# A helical minibinder against a flavodoxin-like protein

The starting design is a 64-residue minibinder whose three helices and short tail lie against a flavodoxin-like domain-containing protein from Secundilactobacillus. Nothing here has been made or assayed; structures and binding outcomes alike are computed.

Target sequence: MTAKNLIAFYSWSGNTEALATAISHLTDSDVYEIKVPADTFSDDMYATSDIAKQQLANNQLPSLSGQVPDVSQYEHVFVGGPTWSGAPSTPVLRFLNAIKDSPVTLIPFYTHAGTAGGYEQAFAKAAAQSHVLKGFGTSGYGVGHAESQVKAWLNRIGID

Starting design: MKLPEPKTPEDYEELEKVHEEFVAKRYDELEAGEDPLELLDKFMKEEGIAPKYKYHLARAFFRW

Binder helix 1 runs along the target's Ala113 to Thr115 loop and reaches its Tyr141. Helices 2 and 3 meet the target helix carrying Met45, Tyr46 and Lys53. In the binder's tail, Arg63 lies against target Asn15, Thr111, Ser139 and Tyr141, and Trp64 sits among target residues including Trp12 and Trp84. Each round mutates the working design, the best one so far.

## The tail and the start of helix 2

Round 1. With Arg63 to Gly, the binder is predicted to hold the target about as tightly as the starting design. The arginine's side-chain contacts vanish, but the backbone hydrogen bond to target Thr111 survives, and binder His19 now meets target Tyr141. The side chain appears dispensable, though with no gain from removing it, Arg63 stays.

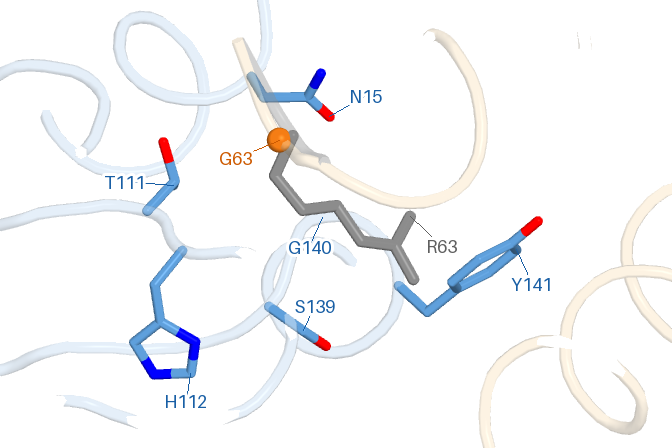
Arg63 to Gly, with the old side chain gray, the new residue orange, and target residues including Asn15, Thr111 and Tyr141 blue. Throughout, dashed lines are the polar contacts of just the one model drawn; the text follows the consensus of the predictions, so the two can differ.

Round 2. When it comes to Arg63 to Tyr, predicted binding gets much worse. The binder can no longer be placed reliably. Since glycine is tolerated, the likely trouble is fitting a rigid ring where flexible arginine lay, beside target Asn15 and Thr111.

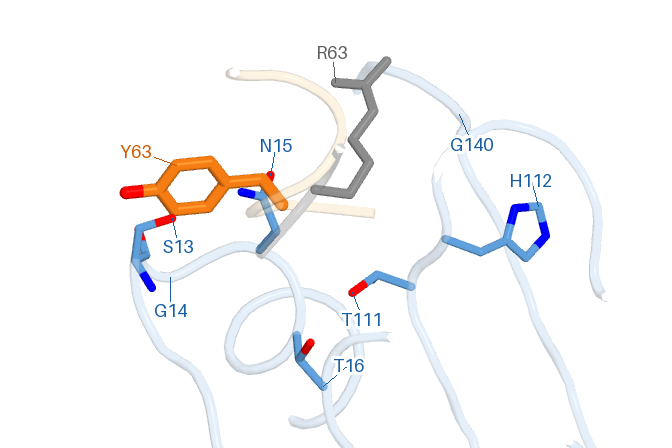
Arg63 to Tyr, overlaid on the earlier pose near target Asn15, Thr111 and His112.

Round 3. The consequence of Pro36 to Glu is greatly strengthened binding in the model. Proline, at the start of helix 2, rests against target Ala113; glutamate instead hydrogen-bonds to the backbone of target Ser85. Either the new bond or the removal of proline's constraining ring could be responsible. Glu36 joins the working design.

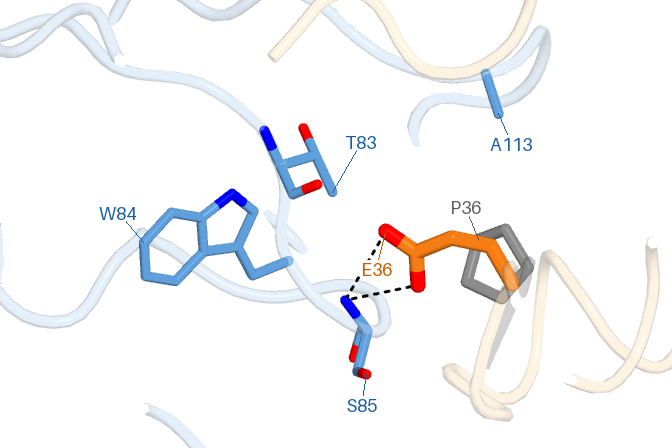
Pro36 to Glu, beside target Trp84, Ser85 and Ala113.

Round 4. With Glu36 to Lys, the binder is expected to hold the target far more loosely. No dependable bound arrangement emerges. Lysine cannot accept a hydrogen bond as glutamate can, and its length and positive charge may suit the target's Ser85 loop poorly.

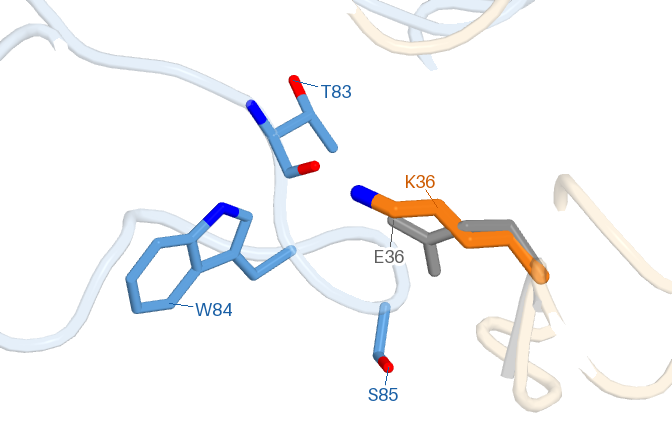
Glu36 to Lys, overlaid on the earlier pose near target Thr83, Trp84 and Ser85.

Round 5. As for Leu37 to Phe, modelled binding gets better. This helix 2 residue keeps its contacts with target Met45 and Tyr46 and now reaches Ser49 too. The larger nonpolar ring plausibly covers the target helix more fully, and the gain comes despite a lost salt bridge between binder Glu38 and target Lys53. Phe37 is carried forward with Glu36.

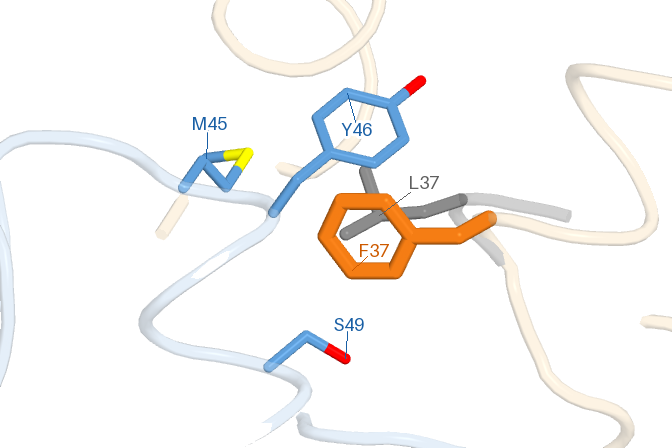
Leu37 to Phe, beside target Met45, Tyr46 and Ser49.

## Along helix 3

Round 6. The predicted consequence of Lys54 to Arg is weakened binding. Both side chains are positively charged and both lean on target Tyr46, so the contacts do not explain the loss. Lys54 stays.

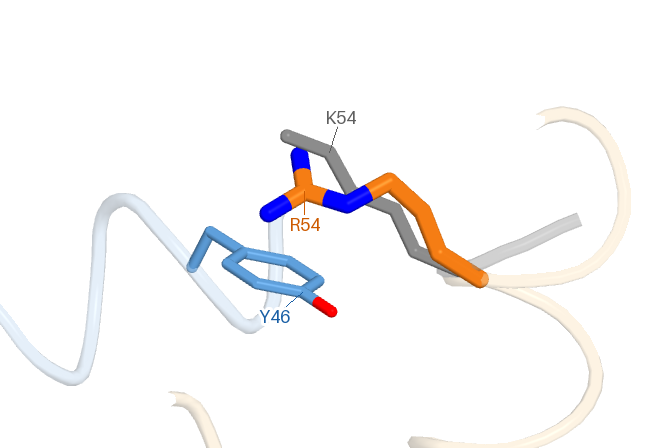
Lys54 to Arg, next to target Tyr46.

Round 7. With Ala60 to Gly, the binder is computed to bind far more loosely. Alanine's backbone hydrogen-bonds to target Tyr141, whereas the variant has no trustworthy placement. Glycine offers the same backbone groups, so its flexibility may be at fault, loosening the end of helix 3 just ahead of the tail.

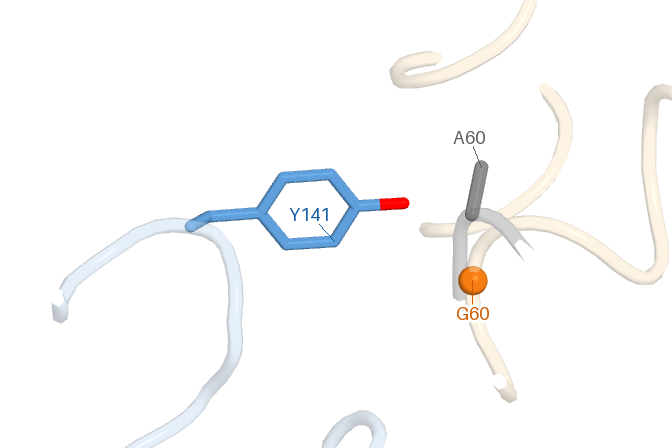
Ala60 to Gly, next to target Tyr141.

Round 8. When it comes to Tyr55 to Asn, predicted binding stays about where it was. The ring lies against target Tyr46, while asparagine only grazes that region. Binder Asp41 gains a hydrogen bond to the same target tyrosine, which may compensate. The working design keeps Tyr55.

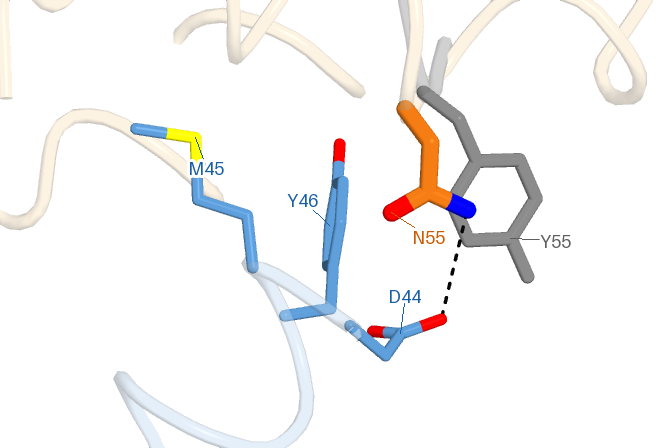
Tyr55 to Asn, near target Asp44, Met45 and Tyr46.

Round 9. Phe61 to Ile results in weakened binding in the model. Phenylalanine only brushes target His112 and Ala113, and isoleucine brushes Ala113 alone, so the interface offers little explanation. The ring may support the binder's own fold, or the beta-branched replacement may suit the helix less well.

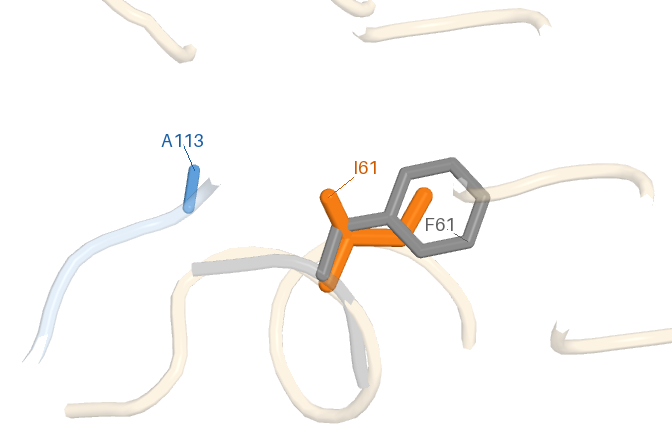
Phe61 to Ile, near target Ala113.

## Around the target's Met45 helix and neighbouring loops

Round 10. With Phe37 to His, the binder is predicted to hold the target much more loosely. Phenylalanine covers target Met45, Tyr46 and Ser49, but the histidine variant finds no convincing fit. A smaller, more polar ring seems a poor match for this largely nonpolar patch.

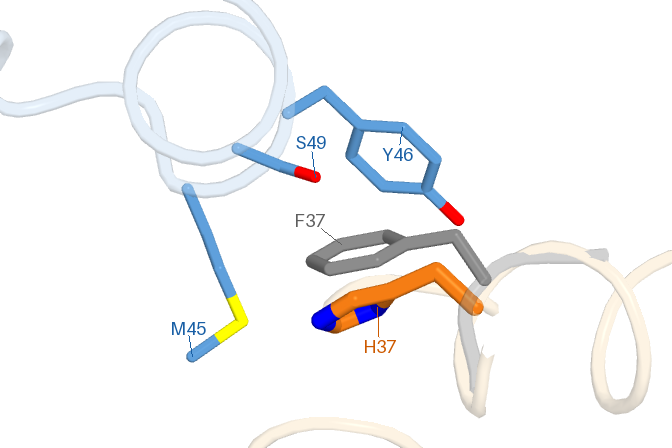
Phe37 to His, overlaid on the earlier pose beside target Met45, Tyr46 and Ser49.

Round 11. As for His19 to Ile, computed binding gets much worse. From helix 1, histidine hydrogen-bonds to the backbone of target Ala113. Isoleucine cannot, and settles against target Tyr141, which loses its hydrogen bond to binder Ala60. Nonpolar contact apparently does not replace these polar links.

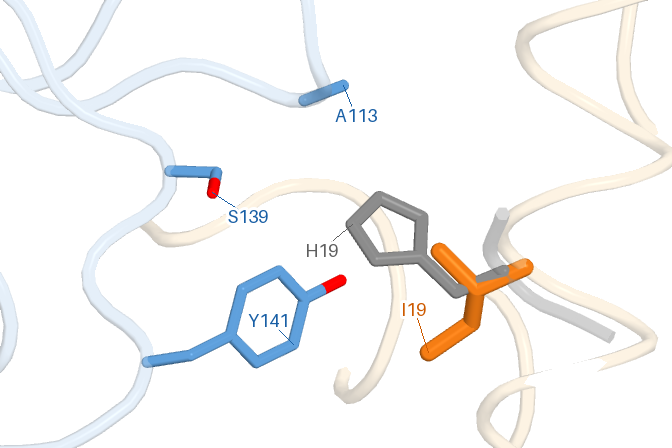
His19 to Ile, among target Ala113, Ser139 and Tyr141.

Round 12. The expected consequence of Trp64 to Thr is severely weakened binding. The terminal tryptophan nestles among target Trp12, Met45, Thr48, Ser49, Pro82 and Trp84, and hydrogen-bonds to the target backbone at Trp12, Ser13 and Thr83. With threonine, the binder's position becomes uncertain, probably because so small a side chain leaves the pocket mostly empty.

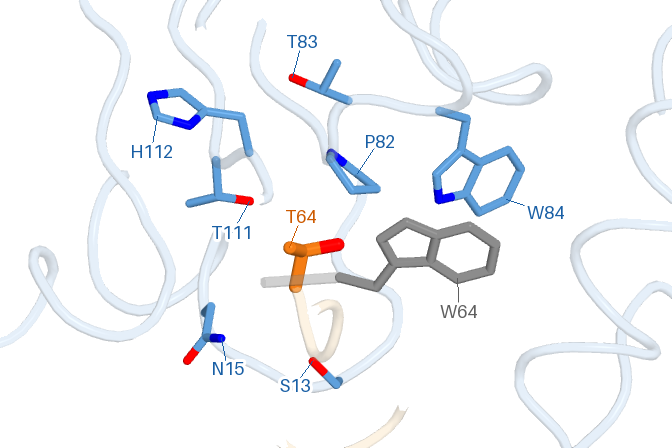
Trp64 to Thr, overlaid on the earlier pose near target Ser13, Pro82, Thr83 and Trp84.

Round 13. With Val23 to Ile, the modelled binder holds the target more loosely. Either side chain reaches from helix 1 to target Gly114, so the contacts give no clear cause. There may be little room for an extra carbon so close to the target's backbone.

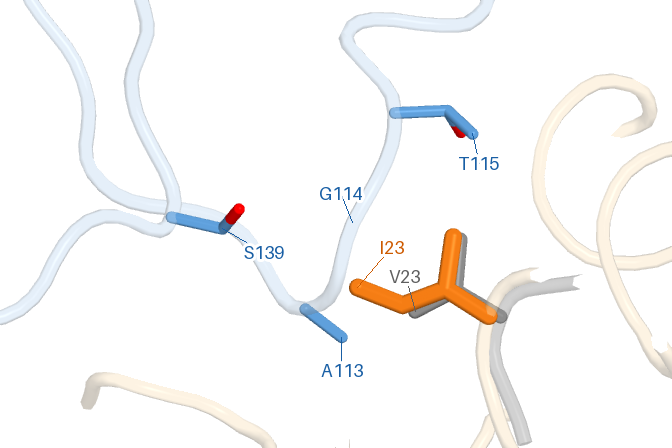
Val23 to Ile, beside target Ala113, Gly114 and Thr115.

Round 14. When it comes to Glu36 to Thr, predicted binding is roughly unchanged. Threonine gives up the hydrogen bonds to target Ser85 and merely skims target Ala113, while binder Leu30 gains contact with target Thr115. The Ser85 bonds thus look optional, and the gain in round 3 may owe more to losing proline. Glu36 stays.

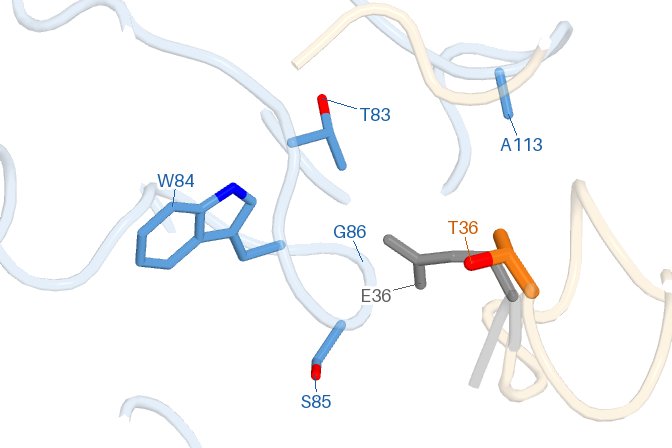
Glu36 to Thr, near target Trp84, Ser85 and Ala113.

## Aromatic side chains of helices 2 and 3

Round 15. The computed consequence of Phe62 to Tyr is greatly weakened binding. The ring at the end of helix 3 still meets target Met45 and adds Ala113, but binder Glu31 loses its hold on target Gly117. The hydroxyl may be costly to bury without a partner, or may nudge the binder out of position.

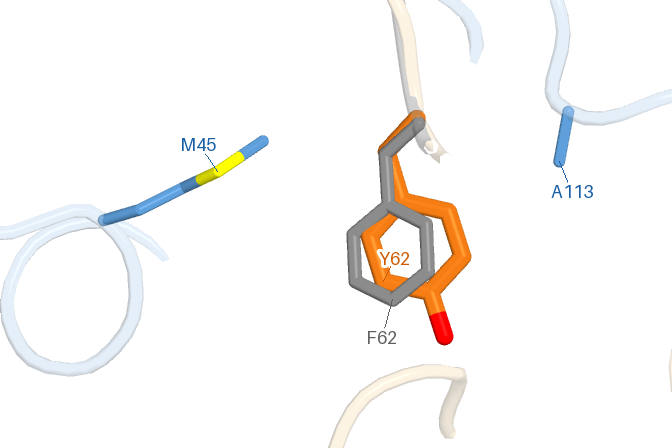
Phe62 to Tyr, beside target Met45 and Ala113.

Round 16. With Phe37 to Tyr, the binder is predicted to bind far more loosely. Tyrosine retains the contacts with target Met45, Tyr46 and Ser49 and even hydrogen-bonds to the Met45 backbone, but binder Trp64 loses its bond to target Thr83. Together with the histidine result, this suggests that polar groups are unwelcome here, perhaps because they disturb the adjoining tryptophan pocket.

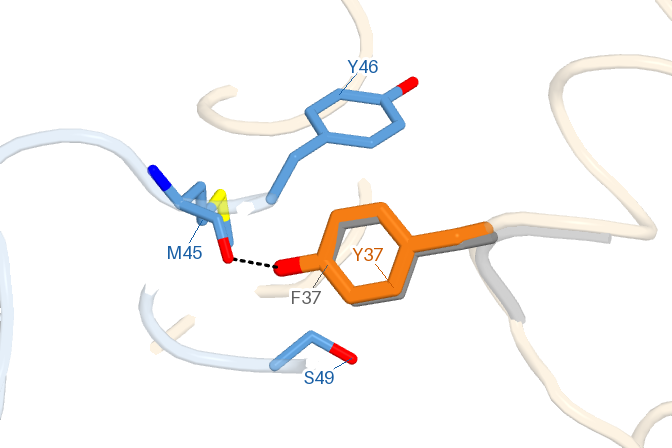
Phe37 to Tyr, beside target Met45, Tyr46 and Ser49.

Round 17. As for Phe61 to Tyr, modelled binding gets much worse. Both rings make only glancing contact with target His112 and Ala113, yet binder Glu31 loses hydrogen bonds to target Thr115 and Gly117. As with isoleucine here, an indirect effect on how the binder's helices fit together is plausible.

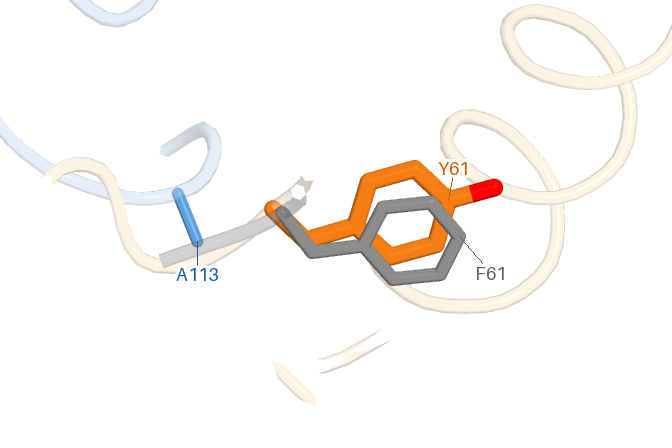
Phe61 to Tyr, near target Ala113.

## The whole interface

The best design carries Pro36 to Glu and Leu37 to Phe. It is predicted to bind far better than the starting design, and its interface is modelled with confidence.

Final design: MKLPEPKTPEDYEELEKVHEEFVAKRYDELEAGEDEFELLDKFMKEEGIAPKYKYHLARAFFRW

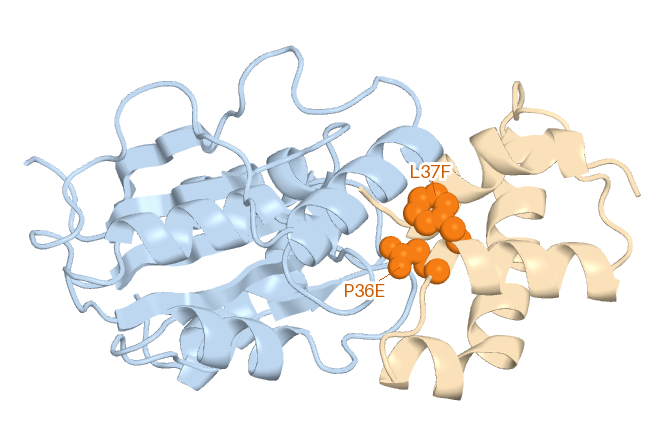
The final complex, with the target pale blue, the binder pale orange, and the changed side chains, Glu36 and Phe37, as orange spheres.

The predictions favor a binder that fills the target's Trp12 and Trp84 pocket with tryptophan at position 64 and covers the neighbouring Met45 patch with nonpolar rings at positions 37 and 62. Along the target's Ala113 loop, they favor a hydrogen-bonding histidine at binder position 19, a compact valine at 23 and, apparently, undisturbed bonds from Glu31. Helix 3 fares best with Lys54, Ala60 and Phe61.

There is more freedom at binder position 36, where glutamate and threonine do about equally well, and at 55 and 63, which tolerate asparagine and glycine respectively. The predictions argue against proline or lysine at 36, glycine at 60, a small residue such as threonine at 64, and tyrosine at 63. They also consistently disfavor swapping the phenylalanines at 37, 61 or 62 for a more polar ring, even when the swap adds a hydrogen bond.